# Reading a Nanobody Interface, One Substitution at a Time

The surface at issue is a patch of β-strands bordered by a short stretch of helix and some loops. It is mixed in character: aromatic and greasy side chains lie beside positive and negative ones, so a binder has to satisfy both. It belongs to a DUF4268 domain-containing protein from Lachnospiraceae, and the sequence used may be only one domain of that protein. The binder was a nanobody, a single antibody domain that makes contact mainly through three loops, CDR1, CDR2 and CDR3. Every structure and every outcome below was computed; nobody made these binders or tested them, so all effects on binding are predictions.

Target sequence: MTLSIGSSACYISLSQIRKYGHVIVEWYISDDKDLYHKFFDNKDAIETEMGVQLEWNELPEKKASRILVCKDVDFDNKEKWSEQFDWMMDMAMKMKKAFKKYL

Starting nanobody: QVQLQESGGGLVQAGGSLRLSCAASGSISDDFYMGWYRQAPGKQRELVAAIRKVGVTAYANSVKGRFTISRDNAANTVYLQMNSLKPEDTAVYYCNVEELLYDGGSEQYWGQGTQVTVSS

A model of the two together, with the target as the first chain:
């Protein structure tokens, strides 16, 4: 699932990975290492605003860069599905707010 | 290209412990799962454990509480501490790197495998 943020260079991706029991909320940068490094230079401020530690992947041998948060979930517990979706949407909104400050 | 080298397998009595290591080399991005699968004779290869760069883990239900995966990011190496081993844990253990692609596919790299044998 992909959320537009008003930029053709970046978007937010929401993923469910059943094999590993994980959900991922990701800020995707299609091809802009300077922008990745601008965000990385502000890593502490971004993580503090979001209240989470992020995984910072420049991917220097690829065009894209990917900045994400990953959460362990139990996909077989249907009573937790609403909570999982709410967490993903909350992370996506926090990510949008925090990263847009540096665009 | 990613190259994976496993070590630490062997023969152990039930209730014993082993520690597997896997060192990755080559052109490695940091955006991947690294971990272990196993395959017993006549069975399908199954996930045992995986870990991401910042320490988020996944485990098969059959090994939870007995196995612990950890990662040394500086050495690009993962470890699988296997405690309270059972004969059912007997298998070839394969180191794996899996990068989840943007389009929903994946790229996987595999080690040569290391034999773990647990005797009763």
């Amino acid at each position: 699932m992909t959320l537009s943020i008003g930029s053709s260079a970046c978007y937010i991706s929401l993923s469910q990975i059943r094999k590993y029991g994980h959900v991922i909320v990701e800020w995707y940068i299609s091809d802009d290492k300077d922008l990745y490094h601008k965000f990385f230079d502000n890593k502490d401020a971004i993580e503090t605003e979001m209240g989470v530690q992020l995984e910072w992947n420049e991917l220097p041998e690829k065009k894209a860069s990917r900045i994400l948060v990953c959460k362990d979930v139990d996909f077989d517990n249907k009573e937790k599905w609403s909570e999982q979706f709410d967490w993903m949407m909350d992370m996506a909104m926090k990510m949008k707010k925090a990263f847009k400050k540096y665009l | 290209q990613v190259q994976l080298q496993e070590s630490g397998g062997g023969l152990v009595q039930a209730g014993g412990s082993l520690r597997l290591s896997c060192a990755a080399s080559g052109s490695i991005s940091d955006d991947f799962y690294m971990g272990w699968y196993r395959q017993a004779p006549g069975k399908q290869r199954e996930l045992v454990a995986a870990i991401r760069k910042v320490g988020v883990t996944a485990y098969a239900n059959s090994v939870k509480g007995r196995f612990t995966i950890s990662r040394d990011n500086a050495a690009n190496t993962v470890y699988l501490q296997m405690n309270s081993l059972k004969p059912e844990d007997t298998a070839v253990y394969y180191c794996n790197v899996e990068e989840l692609l943007y389009d929903g596919g994946s790229e996987q790299y595999w080690g040569q495998g290391t034999q773990v044998t647990v005797s009763s």

Residues are numbered sequentially along each chain, not by an antibody scheme.

In the starting model, CDR1 placed Tyr33 against the target's Tyr20 and His22, while Asp31 formed a salt bridge with target Arg66. In CDR2, Arg52 paired with target Glu55, and Val54 and Val56 supplied small greasy contacts. In CDR3, Glu98 and Glu99 formed salt bridges with target Lys19 and Lys62. Each mutant below was compared with the working design, the best found up to that point.

## Leucine 100 to tyrosine

Leu100, in CDR3, rested on the target's Ile17, and its backbone hydrogen-bonded to target Arg66. The substitution brought in a larger, aromatic side chain with a hydroxyl group.

The thing to know about leucine 100 to tyrosine is that it was predicted to leave the interaction with the target about as it was. The working design stayed unchanged. Tyr100 still covered Ile17, and the binder's Tyr33 now reached Ile17 too, but the backbone bond to Arg66 was gone. Kept greasy contact may have offset the lost bond.

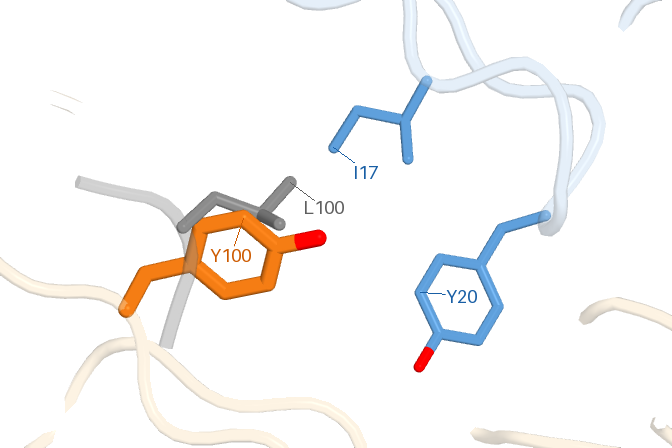
Leucine 100 to tyrosine, with the old side chain in gray, the new one in orange, and target residues Ile17 and Tyr20 in blue. Here and below, any dashes link polar atoms that lie close in one sampled model; a bond that most other predictions lack is treated as absent in the text.

## Aspartate 30 to tyrosine

Asp30, in CDR1, sat at the rim, making only slight contact with the target's Glu55, Asn57 and Leu59. The substitution exchanged a small, charged side chain for a bulky aromatic one.

Entry aspartate 30 to tyrosine, predicted effect: unfavorable for binding. The mutant was set aside. Tyr30 did gain contact with Leu59, but the neighboring Asp31 lost its contact with target Asn57, and the binder's Arg52 no longer touched target Cys70. The added bulk probably disturbed neighbors that were already well placed.

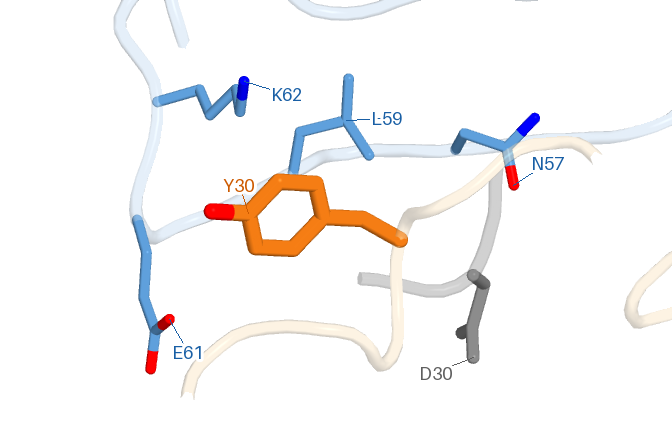
Aspartate 30 to tyrosine, shown with target residues Asn57, Leu59, Glu61 and Lys62.

## Tyrosine 33 to aspartate

Tyr33, in CDR1, lay against the target's Tyr20 and His22 and hydrogen-bonded to His22. The substitution removed the aromatic ring and put a short, negatively charged side chain in its place.

The tyrosine 33 to aspartate mutant looked like a far worse binder than the working design, by prediction, and was not kept. The model could not place Asp33 with confidence, so its new contacts are unknown. The likely reason is the loss of the ring: a small charged group cannot cover an aromatic surface in the same way.

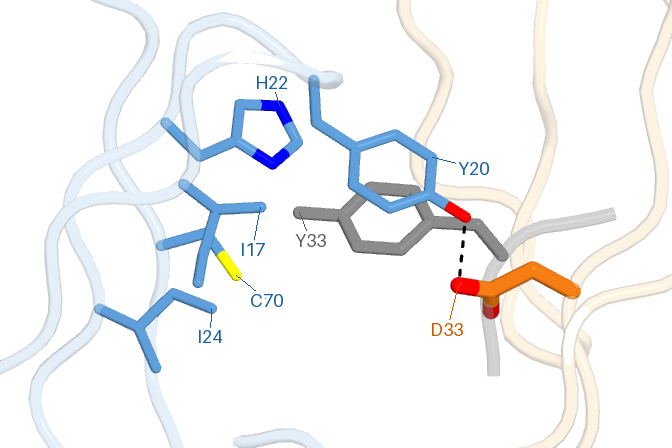
Tyrosine 33 to aspartate, shown with target residues Ile17, Tyr20, His22, Ile24 and Cys70.

## Serine 29 to aspartate

Ser29, at the edge of CDR1, only grazed target Leu59. The substitution added a negative charge there.

With serine 29 to aspartate, the predicted affinity of the binder for the target stayed about where it was, and the working design was retained. Asp29 made firmer contact with Leu59. In CDR2, Arg52 gained contact with target Glu55 while Lys53 lost its own. Charge has little to offer a greasy leucine, which may be why the closer contact brought no gain.

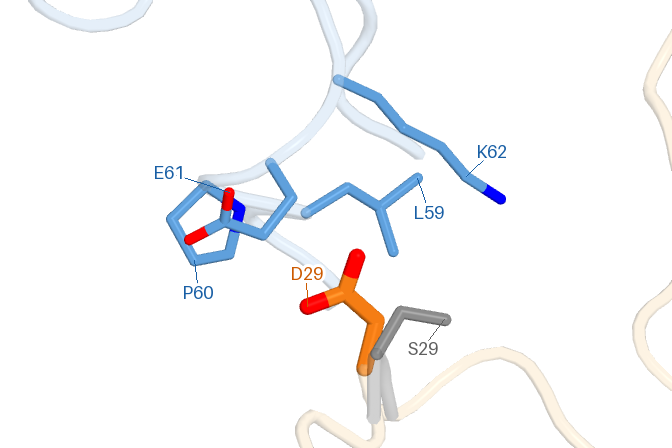
Serine 29 to aspartate, shown with target residues Leu59, Pro60, Glu61 and Lys62.

## Phenylalanine 32 to leucine, with leucine 101 to phenylalanine

This mutant carried two substitutions. Phe32, in CDR1, had no steady contact with the target; Leu101, in CDR3, touched target Arg66 only lightly.

The thing to know about this pair is that it was predicted to strengthen the interaction with the target. The double mutant became the working design. Leu32 still made no steady contact, and Phe101 only brushed Lys62 and Arg66. Nearby, the binder's Tyr102 gained a hydrogen bond to target Thr2. That bond may have helped, but the contacts do not fully explain the gain, and the two substitutions were never separated.

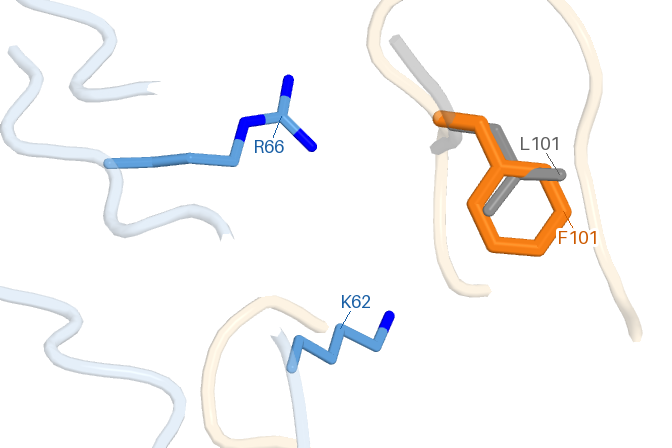
Leucine 101 to phenylalanine, shown with target residues Lys62 and Arg66.

## Arginine 52 to lysine, with glutamate 98 to aspartate

Both substitutions kept the charge and changed the shape. Arg52, in CDR2, held a salt bridge with target Glu55 and rested on Cys70. Glu98, in CDR3, held a salt bridge with Lys19 and a hydrogen bond to Tyr20.

Entry for the pair, predicted effect: strongly unfavorable for binding. The working design was not replaced. Both salt bridges survived, and Asp98 even rested on Tyr20, but Lys52 lost Cys70. Elsewhere, Tyr37 lost its bond to Lys19, and Lys53 lost its contact with Glu55 and its bond to the backbone of Trp56. Keeping the charge was evidently not enough; the altered side-chain shapes may have shifted the surroundings. The blame cannot be divided between the two.

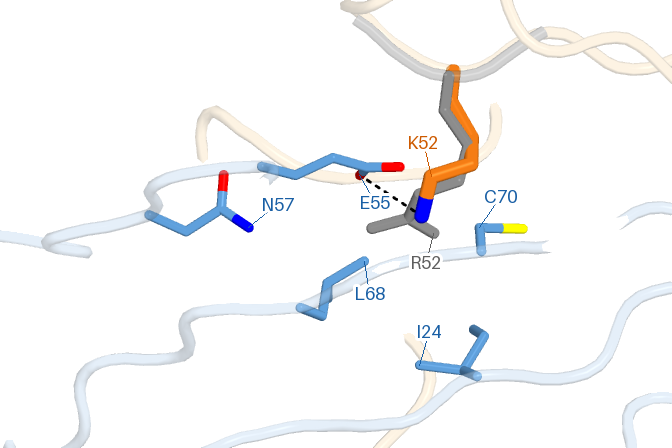
Arginine 52 to lysine, shown with target residues Ile24, Glu55, Asn57, Leu68 and Cys70.

## Aspartate 31 to serine, with glutamate 98 to aspartate

The same change at Glu98, with its bonds to Lys19 and Tyr20, was now joined by one at Asp31. That CDR1 residue touched Asn57 and formed a salt bridge with Arg66, though it also sat close to Glu55, which has the same charge.

The double mutant looked like a worse binder than the working design, by prediction, and was dropped. Ser31 only skimmed Asn57 and Arg66, while Asp98 kept its bonds. New contacts appeared elsewhere, but Tyr37 and Lys53 lost the same bonds as in the previous mutant. Losing the charge that paired with Arg66 may have contributed, though the substitutions cannot be told apart.

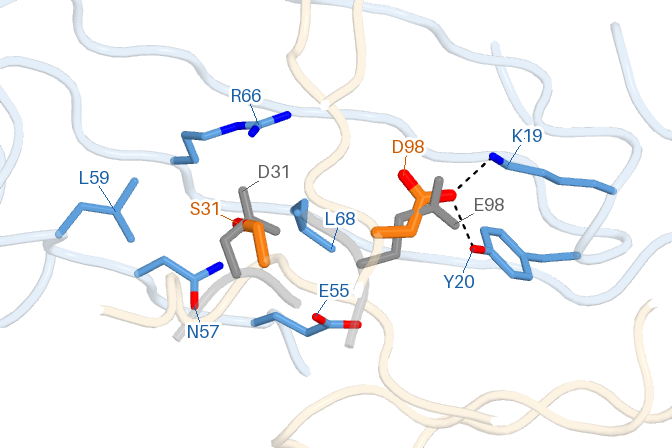
Aspartate 31 to serine and glutamate 98 to aspartate, shown with target residues Lys19, Tyr20, Glu55, Asn57, Leu59, Arg66 and Leu68.

## Tyrosine 102 to proline

Tyr102, in CDR3, hydrogen-bonded to target Thr2 and rested on Ser13 and Tyr28. Proline is smaller and has no hydroxyl group.

With tyrosine 102 to proline, the predicted affinity stayed about level, and the working design stood. Pro102 lay against Tyr11, Tyr28 and Arg66, and Leu100 gained contact with Tyr20. These nonpolar contacts may have made up for the lost hydrogen bond.

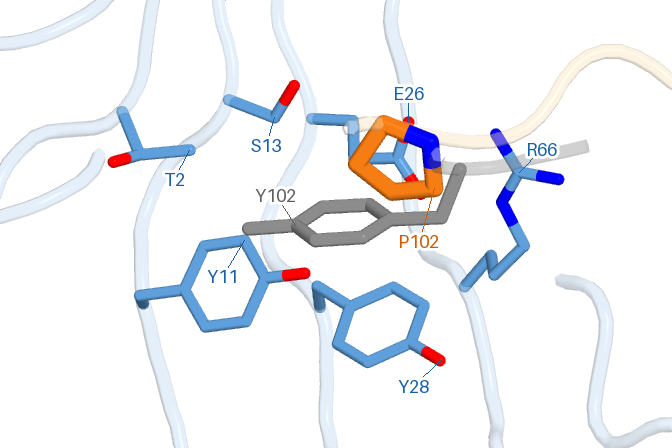
Tyrosine 102 to proline, shown with target residues Thr2, Tyr11, Ser13, Glu26, Tyr28 and Arg66.

## Valine 54 to tyrosine, with valine 56 to threonine

Both positions are in CDR2. Val54 rested on target Glu55, and Val56 on His22 and Cys70. The substitutions made the first larger and the second more polar.

The thing to know about this pair is that it was predicted to leave the interaction much as before, so the working design carried on. Tyr54 kept Glu55 and added a hydrogen bond to the backbone of Trp56; Thr56 kept both of its contacts. Lys53, however, lost its contact with Glu55 and its bonds to Trp56 and Asn57. The new bond may simply have replaced old ones.

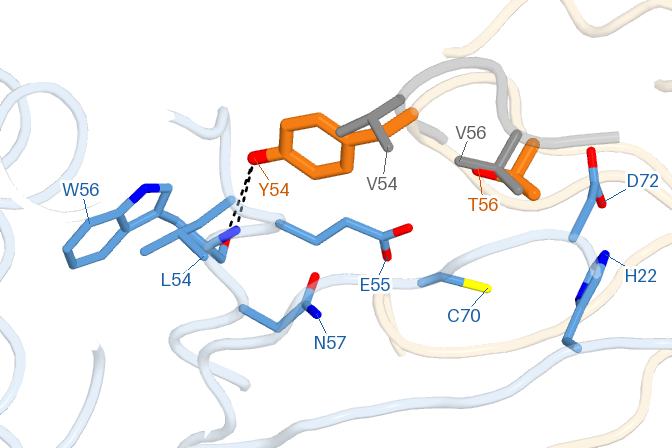
Valine 54 to tyrosine and valine 56 to threonine, shown with target residues His22, Leu54, Glu55, Trp56, Asn57, Cys70 and Asp72.

## Alanine 50 to asparagine

Ala50, at the start of CDR2, lay against target Tyr20. The substitution placed a larger, polar side chain at this spot.

Entry alanine 50 to asparagine, predicted effect: strongly unfavorable for binding. The mutant was rejected. Asn50 still touched Tyr20, but Tyr37 exchanged its bond to Lys19 for one to Tyr20. The probable problem is a bulkier, polar group pressed against an aromatic ring where a small methyl group had fitted.

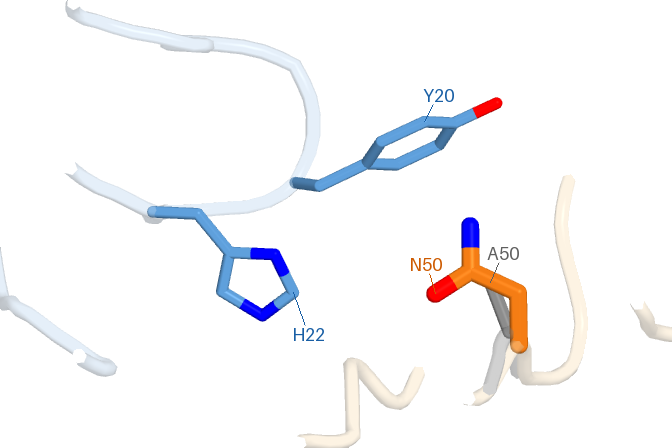
Alanine 50 to asparagine, shown with target residues Tyr20 and His22.

## Valine 54 to leucine

Val54 came up again, this time alone. It still rested on target Glu55, and the substitution lengthened its greasy side chain slightly.

The valine 54 to leucine mutant looked like a better binder than the working design, by prediction, and took its place. Leu54 touched the target's Gln53 and Leu54 as well as Glu55, and the binder's Arg52 gained contact with Glu55. The longer nonpolar side chain probably covered more of the loop.

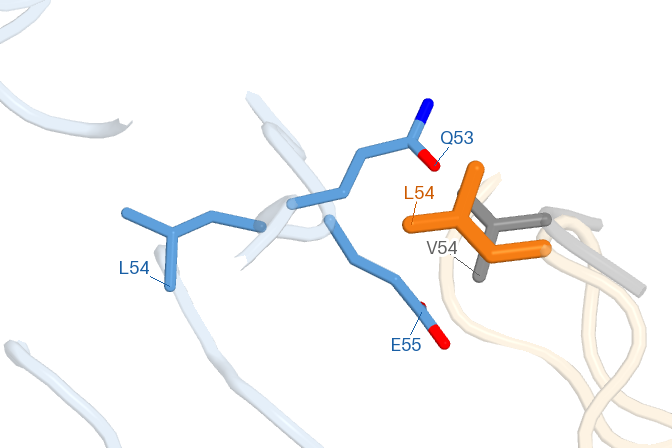
Valine 54 to leucine, shown with target residues Gln53, Leu54 and Glu55.

## Arginine 52 to glutamine, with glutamate 99 to tryptophan

Both substitutions removed a charge. Arg52 held its salt bridge with Glu55 and touched Cys70; Glu99, in CDR3, held a salt bridge with Lys62.

With this pair, the predicted affinity of the binder for the target fell a long way, and the working design was kept. Gln52 retained a hydrogen bond to Glu55 and its contact with Cys70, but Trp99 only grazed Lys62. Asp31 also lost Asn57, and Tyr102 lost its bond to Thr2. Loss of two charge pairs is the likely reason, though their shares are unknown.

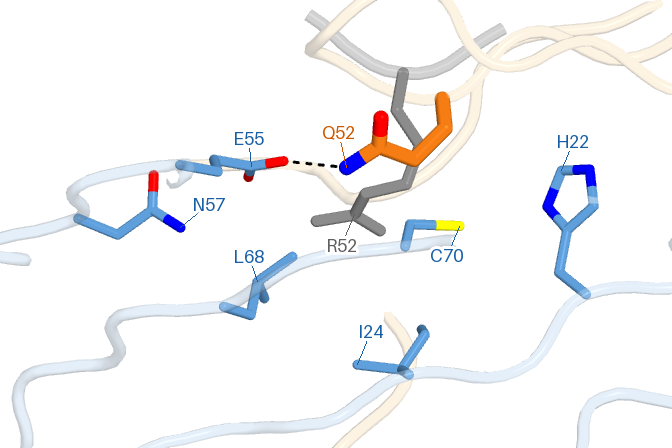
Arginine 52 to glutamine, shown with target residues His22, Ile24, Glu55, Asn57, Leu68 and Cys70.

## Tyrosine 102 to glutamine

Tyr102 still bonded to Thr2 and rested on Ser13 and Tyr28. Glutamine is polar but has no ring.

The thing to know about tyrosine 102 to glutamine is that it was predicted to make little difference to the interaction; the working design was unchanged. Gln102 hydrogen-bonded to Tyr11, Ser13 and Arg66 and still touched Tyr28. New polar contacts probably balanced the loss of the ring.

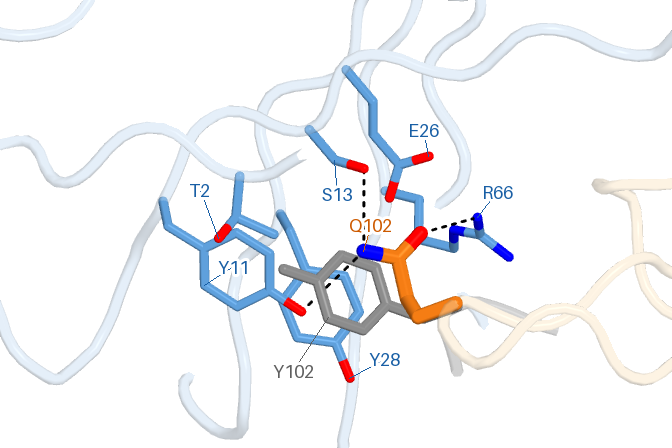
Tyrosine 102 to glutamine, shown with target residues Thr2, Tyr11, Ser13, Glu26, Tyr28 and Arg66.

## Aspartate 30 to glutamine, with leucine 100 to proline

Asp30 made slight contact with Asn57 and Leu59. Leu100 rested on Ile17, with its backbone bonded to Arg66.

Entry for the pair, predicted effect: roughly neutral for binding. Neither substitution was carried forward. Gln30 touched Asn57 and hydrogen-bonded to the backbone of Glu58 and Leu59, whereas Pro100 had no steady contact. Tyr33 picked up Ile17, but Tyr102 lost Thr2 and Tyr28. Gains at one end may have paid for losses at the other.

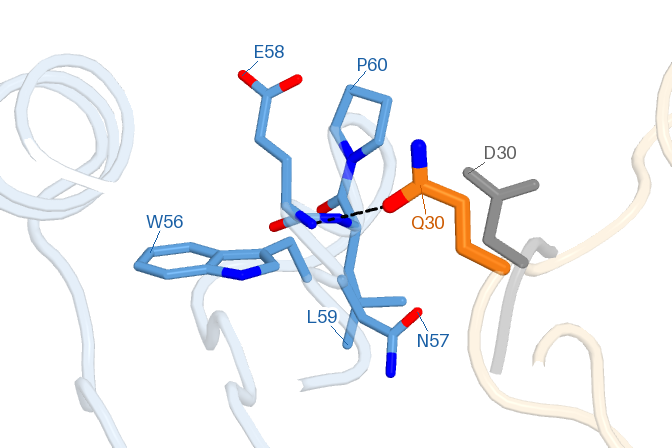
Aspartate 30 to glutamine, shown with target residues Trp56, Asn57, Glu58, Leu59 and Pro60.

## Aspartate 31 to phenylalanine, with tyrosine 102 to isoleucine

Asp31 held its salt bridge with Arg66 and touched Asn57, close to the like-charged Glu55. Tyr102 bonded to Thr2 and rested on Ser13 and Tyr28.

The double mutant looked like neither a better nor a worse binder than the working design, by prediction, and the latter remained. Phe31 made no steady contact, while Ile102 lay against Tyr11, Glu26 and Tyr28. Relief from the like charge at Glu55 may have softened the loss of the salt bridge, but the pairing leaves this open.

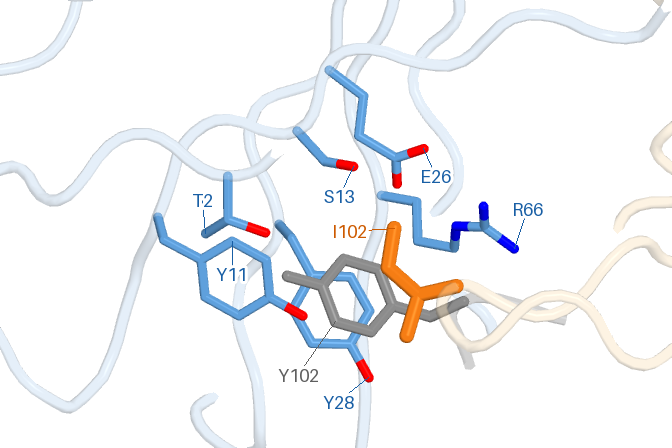
Tyrosine 102 to isoleucine, shown with target residues Thr2, Tyr11, Ser13, Glu26, Tyr28 and Arg66.

## Threonine 57 to serine

Thr57, in CDR2, met target His22 through a hydrogen bond from its backbone. The substitution removed only a methyl group.

With threonine 57 to serine, the predicted affinity stayed about where it was, and the working design was not changed. Ser57 kept the same backbone bond, which probably explains the result: the side chain was not making it.

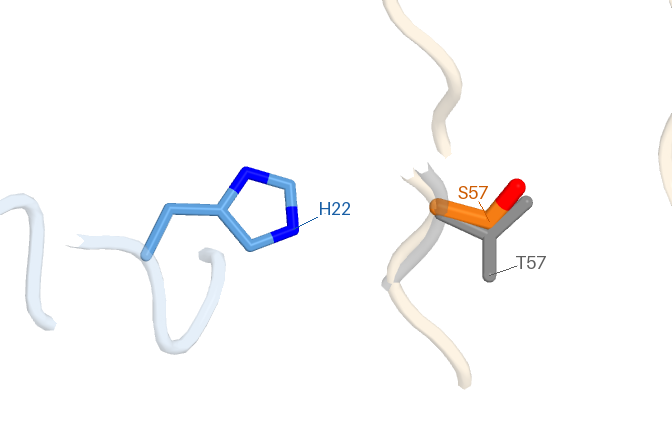
Threonine 57 to serine, shown with target residue His22.

## The final design

The overall best was therefore the mutant with leucine at 32, leucine at 54 and phenylalanine at 101. It was predicted to bind far better than the starting nanobody.

Final nanobody: QVQLQESGGGLVQAGGSLRLSCAASGSISDDLYMGWYRQAPGKQRELVAAIRKLGVTAYANSVKGRFTISRDNAANTVYLQMNSLKPEDTAVYYCNVEELFYDGGSEQYWGQGTQVTVSS

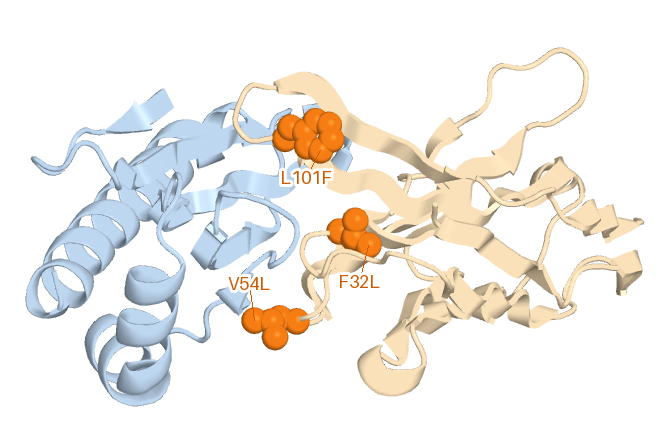
The whole final complex, with the target in pale blue, the binder in pale orange, and the side chains that differ from the start as orange spheres.

## What this target wants from a binder

The predictions favored an aromatic residue at binder position 33, over the target's Tyr20 and His22; aspartate there was strongly disfavored. Position 50, also facing Tyr20, favored a small, nonpolar residue over asparagine. At position 54, leucine suited the loop around Gln53 to Glu55, while tyrosine, tried only with a second change, brought no gain.

Arginine at 52, facing Glu55, is best kept: lysine and glutamine both came with large losses, though always beside another substitution. The acids at 98 and 99, facing Lys19 and Lys62, deserve similar caution for the same reason. Asp31 is less clear, since serine accompanied a loss and phenylalanine did not, each in a pair.

Other positions were more forgiving. Position 102 accepted proline and glutamine, and isoleucine within a pair; position 100 accepted tyrosine, and proline within a pair. Serine was tolerated at 57 and aspartate at 29. At position 30, bulky tyrosine is best avoided, while glutamine passed in a pair. The gain from changing 32 and 101 together belongs to both until they are tested apart. Overall, the predictions favored keeping the central aromatic and charged contacts, and adding modest greasy bulk where the loop has room.